The target is a thioredoxin domain-containing protein from Streptomyces.

Target sequence: MAVTPLTSLSAFEQAIAGGTPAVVGFCATWAGLCRAIGPVFERYSELPEFTETVGFYRVDIDEAAAVARRADVGPVPVFMAFREGTRIAESVAPDPGSLRELIAKVSTMGTP

Starting nanobody (VHH) binder, numbered sequentially along the chain: EVQLVESGGGLVQAGGSLRLSCVASGITIDGLWMAWYRQPPGNERDWVATIYRDETFYADSVKGRFTVSRDNAKNTLYLQMNSLEPEDTATYYCWDWKNNIWGQGTLVTVSS

In silico complex, binder last:
């Protein structure tokens, strides 16, 4: 429940526009590494230290190609963090530790 | 040279159990992101289970039936497969993210 799918440009633009950091995972169903890292992302999105400080989203690059183009997505999986419409961090094909570090880093940016 | 060698596959009746082993050489597996994938006949490789440090993750199709674990003293990754179904028939591969190395696979055939 913590990771919200984004299927349109308007949903994507709304998700990334606020002051609360948004972490967006870009994936494809045919990519095995995406399937391996997806459950990790879901579990981390449910951790108490992140649930109120980070918005968690996913984009299927085939279902939402316009979003993938807008975000300039290359190889998947890739995780990008946004704040106030601007990309503030990116991690291509992270292991679970690197993914958690990205989330933790941006979680402090949304805290007053 | 890093190598992963799977074993333990075979023919088993539906409802049965098997334990697969993946013995690593040339690398110490303690804490590494490793996974099991499977390739059903005529299909693409599909993710089964992941282990990273103390965390384990499973595909929905195997949750509650399969358990991934590792024995650091033996430098071996295991997949315990219980309540096997004909749909579990596949060649099972061990994967090491760090070196992007696959084993040669071990065939599991589940008969009805």
């Amino acid at each position: 429940m913590a990771v919200t799918p984004l299927t349109s440009l308007s949903a994507f633009e709304q998700a990334i526009a606020g002051g609360t950091p948004a972490v967006v995972g870009f994936c494809a169903t045919w990519a095995g590494l995406c399937r391996a890292i997806g459950p990790v992302f879901e579990r981390y999105s449910e951790l108490p230290e992140f649930t109120e400080t980070v918005g968690f989203y996913r984009v299927d690059i085939d279902e939402a190609a316009a979003v993938a183009r807008r975000a300039d997505v290359g190889p998947v999986p890739v995780f990008m963090a946004f704040r106030e419409g601007t990309r503030i961090a990116e991690s291509v094909a992270p292991d679970p530790g690197s993914l958690r570090e990205l989330i933790a880093k941006v979680s402090t940016m949304g805290t007053p | 040279e890093v190598q992963l060698v799977e074993s333990g596959g075979g023919l088993v009746q539906a409802g049965g159990s098997l334990r697969l082993s993946c013995v690593a050489s040339g690398i110490t597996i303690d804490g590494l992101w490793m996974a099991w994938y499977r390739q059903p006949p005529g299909n693409e490789r599909d993710w089964v289970a992941t282990i990273y440090r103390d965390e384990t993750f499973y595909a929905d199709s195997v949750k509650g039936r399969f358990t991934v674990s590792r024995d650091n003293a033996k430098n071996t990754l295991y997949l315990q497969m219980n309540s096997l179904e004909p749909e579990d028939t596949a060649t099972y591969y061990c994967w090491d993210w760090k070196n992007n190395i696959w084993g040669q696979g071990t065939l599991v055939t589940v008969s009805s």

All structures and binding effects described here are computed predictions, not measurements.

## Phenylalanine at 52

Is complex formation with the target favoured or disfavoured by Y52F? Neither; it is predicted to be about the same. In the binder's CDR2 loop, Tyr52 rests against target Pro96 and Gly97, at the start of a helix. Phenylalanine keeps both contacts and adds target Asp95, so the hydroxyl appears dispensable. The starting sequence remains our baseline, the best design so far.

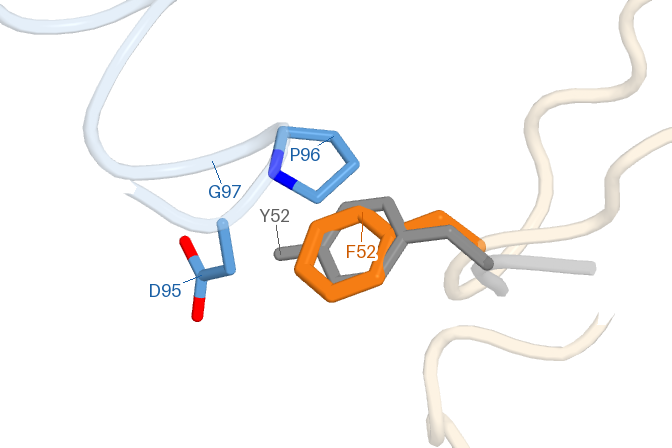
Y52F beside target Asp95, Pro96 and Gly97, with the old side chain in gray, the new one in orange and target residues in blue. Each close-up shows one of several predicted models, with close polar atoms joined by dashes; the description keeps to bonds found in a majority of the models.

## Leucine at 57

What would you predict for complex formation with F57L? It is predicted to be strongly disfavoured. Phe57, also in CDR2, lies against Val40 and Arg43 on a target helix, and with leucine the binder cannot be placed reliably. In this setting, the smaller side chain may cover that surface less well.

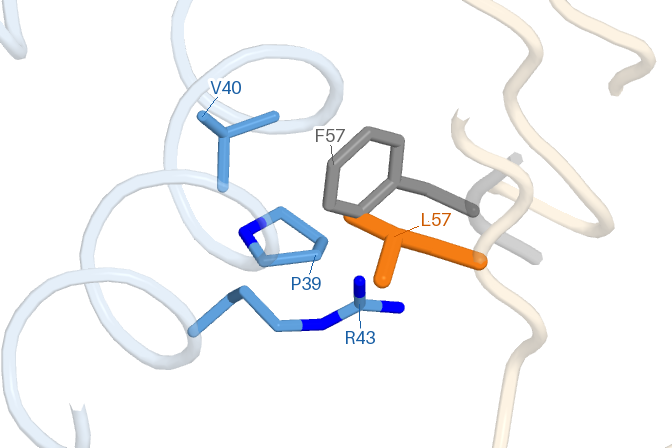
F57L with target Pro39, Val40 and Arg43.

## Glutamine at 52

Does Y52Q enhance binding? No, it reduces predicted binding. Tyrosine's contact with target Pro96 and Gly97 gives way to an uncertain arrangement. A flexible, polar amide is probably a poor replacement for a flat ring against proline.

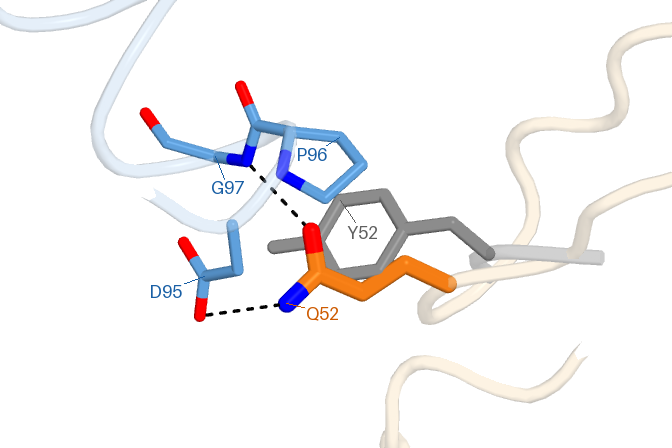
Y52Q with target Asp95, Pro96 and Gly97.

## Methionine at 59

Does the A59M design retain less affinity than the baseline? No, it is predicted to hold more. Neither alanine nor methionine at this CDR2 position touches the target consistently, and binder Arg45 loses its backbone hydrogen bond to target Arg35. The contacts leave the gain unexplained, but A59M joins the baseline.

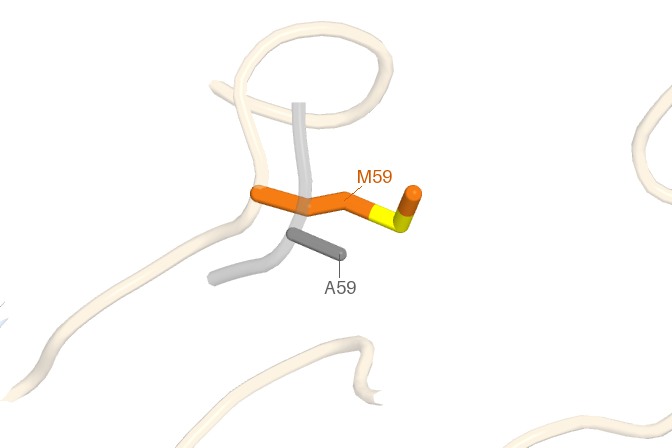
A59M, with no target residue near enough to be drawn.

## Phenylalanine at 52, leucine at 57

Does Y52F/F57L weaken or strengthen binding? It weakens modelled binding. In the new baseline, Tyr52 touches target Pro96 and Gly97 and hydrogen bonds to the latter's backbone; Phe52 instead meets Asp95 and Pro96. Leu57 keeps target Val40 and Arg43 but loses Pro39, which Phe57 reaches in this baseline.

The binder also shifts. Its Glu55 gains a salt bridge to target Arg100 and its Trp95 meets target Ala36, while its Tyr37 leaves target Gly32 and its Asp46 loses a salt bridge to target Arg35. We cannot pin the loss on any one of these changes.

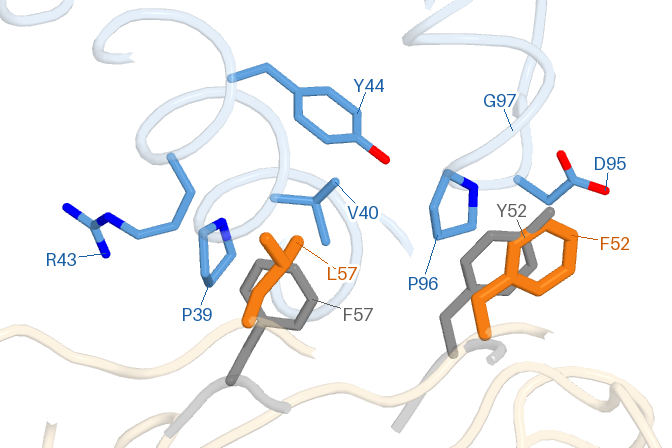
Y52F/F57L with target Pro39, Val40, Arg43, Tyr44 and Asp95 to Gly97.

## Leucine at 52, tyrosine at 57

Is Y52L/F57Y likely to gain or lose affinity? It is expected to lose a great deal. The original rings cover target Pro96 and Gly97 on one side and Pro39, Val40 and Arg43 on the other, and no dependable complex emerges once both are changed. The missing ring at 52, the added hydroxyl at 57, or both could be responsible.

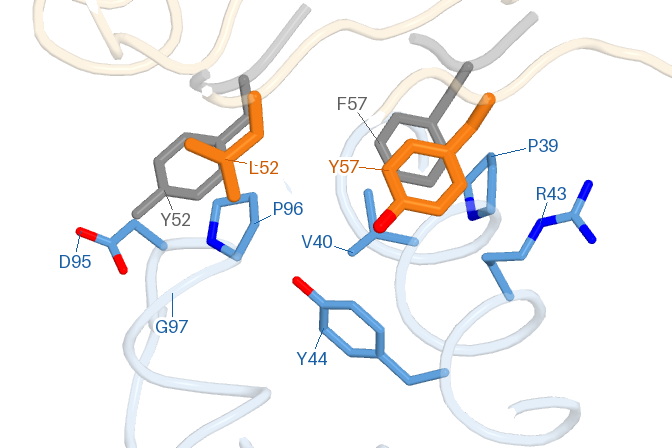
Y52L/F57Y with target Pro39, Val40, Arg43, Tyr44 and Asp95 to Gly97.

## Leucine at 57 alongside Met59

With Met59 in place, is complex formation favoured or disfavoured by F57L alone? Strongly disfavoured, the prediction says. Phe57 spans target Pro39, Val40 and Arg43, whereas the leucine design finds no well-defined placement. This baseline apparently still depends on the broad ring.

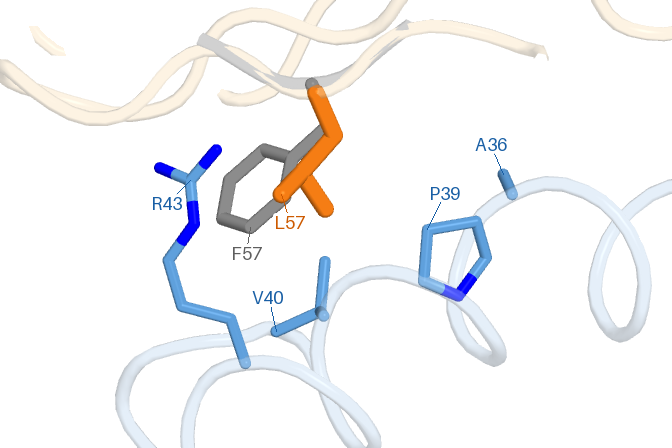
F57L laid onto the earlier design's pose, with target Ala36, Pro39, Val40 and Arg43.

## Valine at 33, methionine at 52

Does W33V/Y52M enhance binding? No, predicted binding falls sharply. Trp33 in CDR1 bridges two stretches of the target, touching Leu33, Ala36 and Ile37 in one and Asp95 and Pro96 in the other. Valine is probably too small to do that, and methionine lacks the hydroxyl that Tyr52 offers target Gly97. The resulting structure is uncertain, and the two effects cannot be separated.

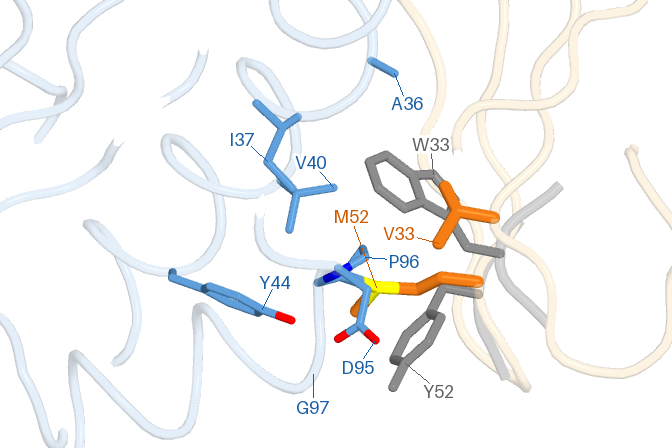
W33V/Y52M with target Ala36, Ile37, Val40, Tyr44 and Asp95 to Gly97.

## Aspartate at 97

Does the W97D design retain less affinity than the baseline? Yes, it is predicted to retain far less. Trp97 in the binder's CDR3 leans on target Asp95, and with aspartate no trustworthy arrangement is found. Repulsion between two nearby carboxylates is a plausible cause.

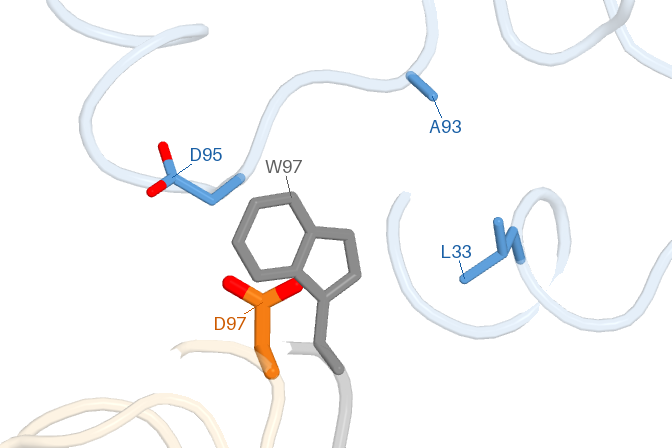
W97D with target Leu33, Ala93 and Asp95.

## Isoleucine at 56

Does T56I weaken or strengthen binding? It is computed to weaken it. Thr56 in CDR2 hydrogen bonds through its backbone to target Arg43, which Ile56 only grazes. Isoleucine has the same backbone atoms, so the effect is presumably indirect, through how the loop sits.

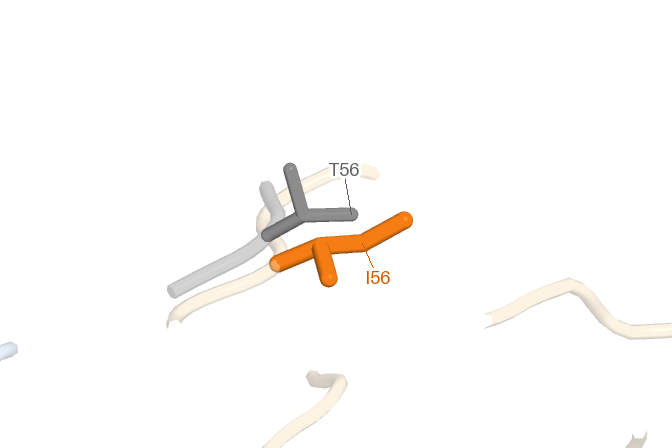
T56I, with no target residue close enough to show.

## Phenylalanine at 52, valine at 97

Would you expect Y52F/W97V to gain or lose affinity? A large gain is predicted. Phe52 gives up the hydrogen bond to target Gly97 but lies against Asp95, Pro96 and Gly97. Binder position 97 moves from target Asp95 to Ala36, a small nonpolar partner for valine.

As the binder shifts, its Tyr37 trades the backbone of target Gly32 for that of Arg35, and its Trp47 reaches target Arg43. Binder Glu55 gains the salt bridge to target Arg100, while binder Asp46 loses the one to target Arg35. Y52F alone was neutral earlier, which hints at a role for valine, but W97V is not tested alone. Both substitutions enter the baseline.

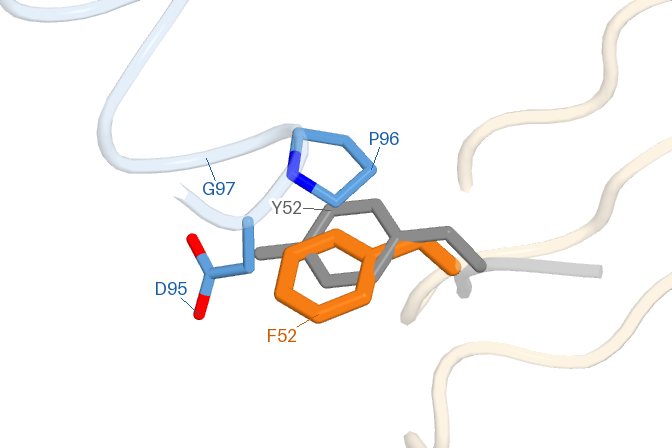
The Y52F substitution with target Asp95, Pro96 and Gly97.

## Glutamate at 50, isoleucine at 52

What should T50E/F52I do to complex formation? Formation is predicted to be strongly disfavoured. Thr50 in CDR2 brushes target Val40, and glutamate only skims Ala36 and Val40, neither of which can pair with its charge. Ile52 keeps target Pro96 but loses Asp95 and Gly97. Binder Trp47 also leaves target Arg43, and binder Glu55 loses its hydrogen bond to target Tyr44. Binder Lys63 is no longer near the like charge of target Arg43, but any relief seems insufficient. Either substitution could be costly.

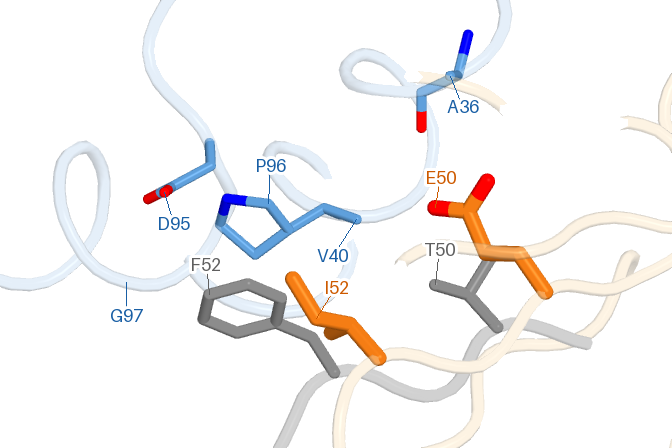
T50E/F52I with target Ala36, Val40 and Asp95 to Gly97.

## Leucine at 57 alongside Phe52 and Val97

Does F57L enhance binding on this baseline? Yes, it enhances predicted binding, and it is carried forward. Leucine touches the same target residues as phenylalanine, Val40, Arg43 and Tyr44, so the contacts alone do not explain the gain. Recall that this substitution was very damaging when Phe57 did not lie against target Tyr44. The shifted binder may present a space that suits a branched side chain better.

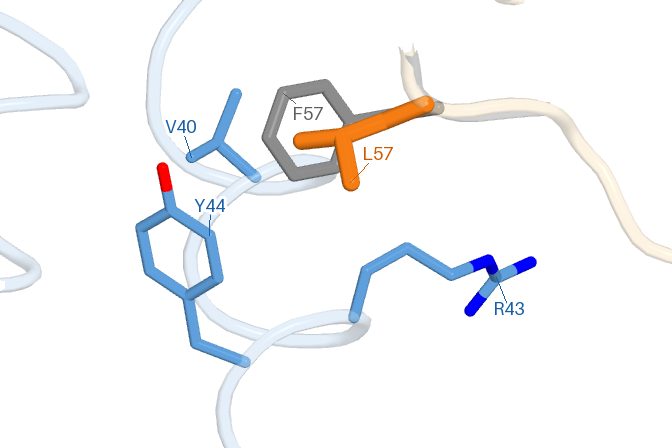
F57L with target Val40, Arg43 and Tyr44.

## Arginine at 57

Does the L57R design retain less affinity than the baseline? Yes, far less is predicted. Leucine's fit against target Val40, Arg43 and Tyr44 gives way to an unresolved complex. Arginine would bring a positive charge to a nonpolar contact near target Arg43 and Arg100, which probably repel it.

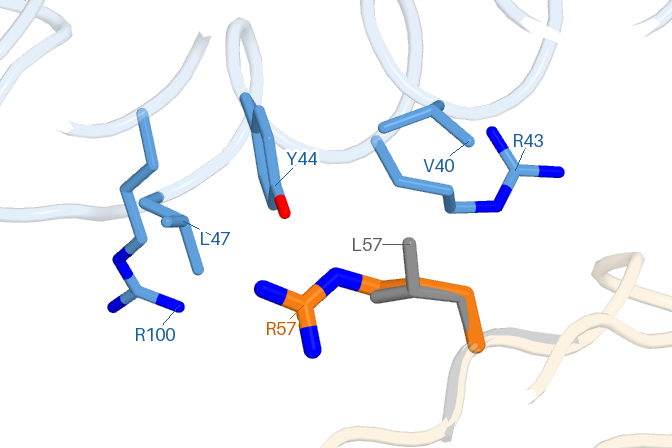
L57R laid onto the earlier design's pose, with target Val40, Arg43, Tyr44, Leu47 and Arg100.

## Leucine at 52

Does F52L weaken or strengthen binding? It weakens predicted binding. Leucine holds on to target Asp95 and Pro96 but no longer reaches Gly97. Taken with the glutamine result, this suggests that a flat aromatic face matters here, and that hydrophobicity alone falls short.

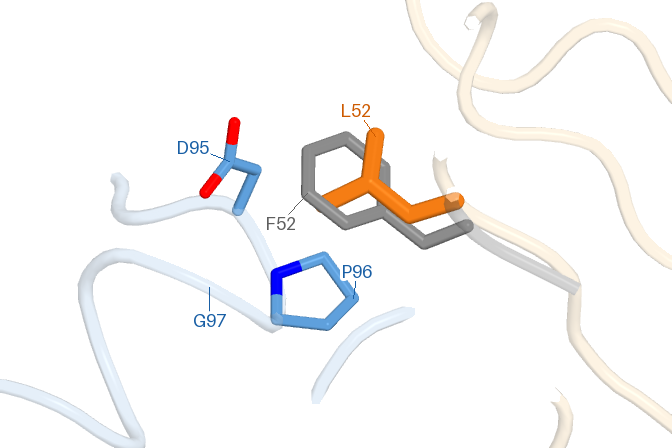
F52L with target Asp95, Pro96 and Gly97.

## Methionine at 97

Is V97M likely to gain or lose affinity? A large loss is expected. Methionine keeps valine's contact with target Ala36 and extends to target Leu33, while binder Trp33 loses its own contact with that leucine. The longer side chain may crowd this corner; an added contact need not be an improvement.

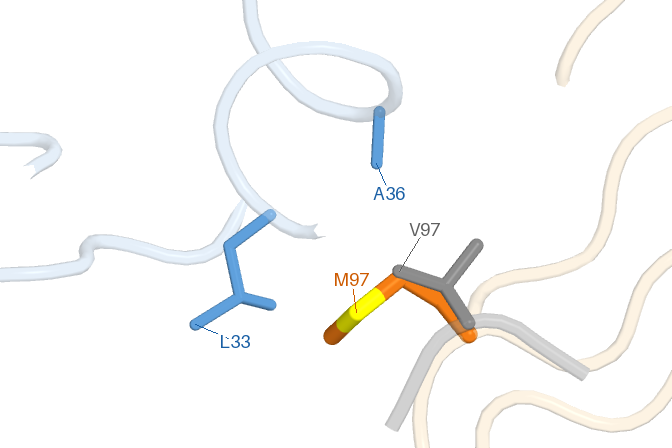
V97M with target Leu33 and Ala36.

## Isoleucine at 97

Is complex formation favoured or disfavoured by V97I? Neither; the prediction is about level, so valine stays. Isoleucine likewise sits against target Ala36. Notice that binder Trp33 loses target Leu33 here too, so that loss alone cannot explain the methionine result. The compact, beta-branched shape shared by valine and isoleucine is a likelier distinction.

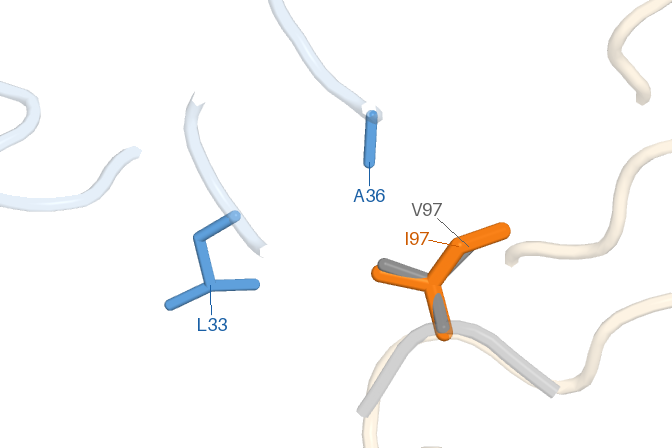
V97I with target Leu33 and Ala36.

## Phenylalanine at 55, tryptophan at 59

How do you expect E55F/M59W to affect complex formation? It is predicted to be strongly disfavoured. Glu55 in CDR2 rests on target Tyr44, hydrogen bonds to it and pairs with target Arg100. Phenylalanine touches target Val40 and Tyr44 but can make neither polar interaction. Met59 lightly brushes target Arg43, whereas Trp59 has no consistent partner. Binder Leu57 gains target Pro39, but binder Tyr37 and Trp95 both let go of target Arg35. Losing glutamate's interactions is a plausible cost, though tryptophan may contribute.

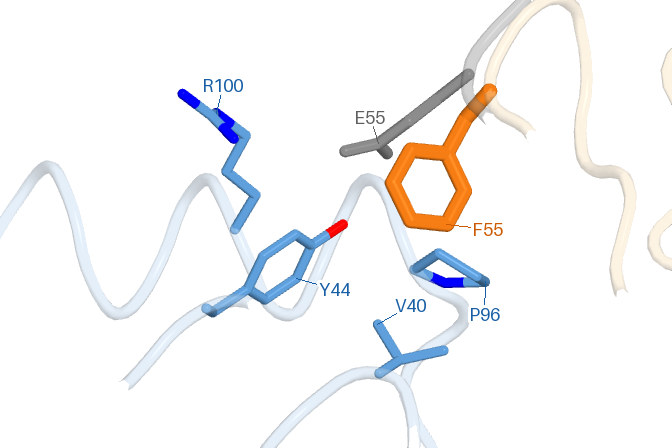
The E55F substitution with target Val40, Tyr44, Pro96 and Arg100.

## What the target asks of a binder

The best design overall is Y52F/F57L/A59M/W97V. It is predicted to bind far better than the starting nanobody, with a confidently modelled interface.

Final sequence: EVQLVESGGGLVQAGGSLRLSCVASGITIDGLWMAWYRQPPGNERDWVATIFRDETLYMDSVKGRFTVSRDNAKNTLYLQMNSLEPEDTATYYCWDVKNNIWGQGTLVTVSS

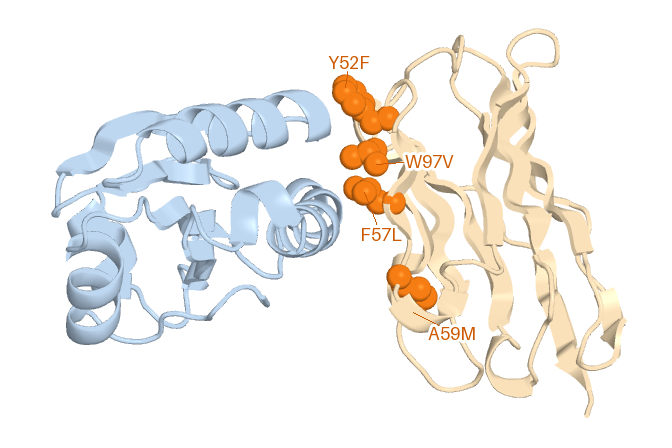
The whole final complex, with the target in pale blue, the binder in pale orange and the side chains of Y52F/F57L/A59M/W97V as orange spheres.

The predictions favour a largely nonpolar binder face covering the target's helical surface from Leu33 to Tyr44 and its neighbouring Asp95 to Gly97. Binder Trp33 bridges these patches. The binder's Trp95 and framework residues Tyr37 and Trp47 line the helical surface, and its Tyr58 backbone hydrogen bonds to target Arg43, although these four are never varied.

At binder position 52, the predictions favour an aromatic ring over target Pro96 and Gly97. At 97, with Phe52 present, they favour valine or isoleucine against target Ala36. Position 57 calls for a hydrophobic side chain matched to how the binder sits: phenylalanine originally, leucine once Phe52 and Val97 are both in place. Binder Glu55 appears worth keeping for target Tyr44 and Arg100, and Thr56 and Met59 are preferred for less clear reasons.

On the binder, the predictions argue against arginine at 57, aspartate or methionine at 97, isoleucine at 56 and removal of the ring at 52. Shrinking Trp33, charging position 50 and placing large rings at 55 and 59 also look unfavourable, though each is seen only in a paired substitution. These preferences can depend on the rest of the interface, so a rejected substitution deserves another look after the binder shifts.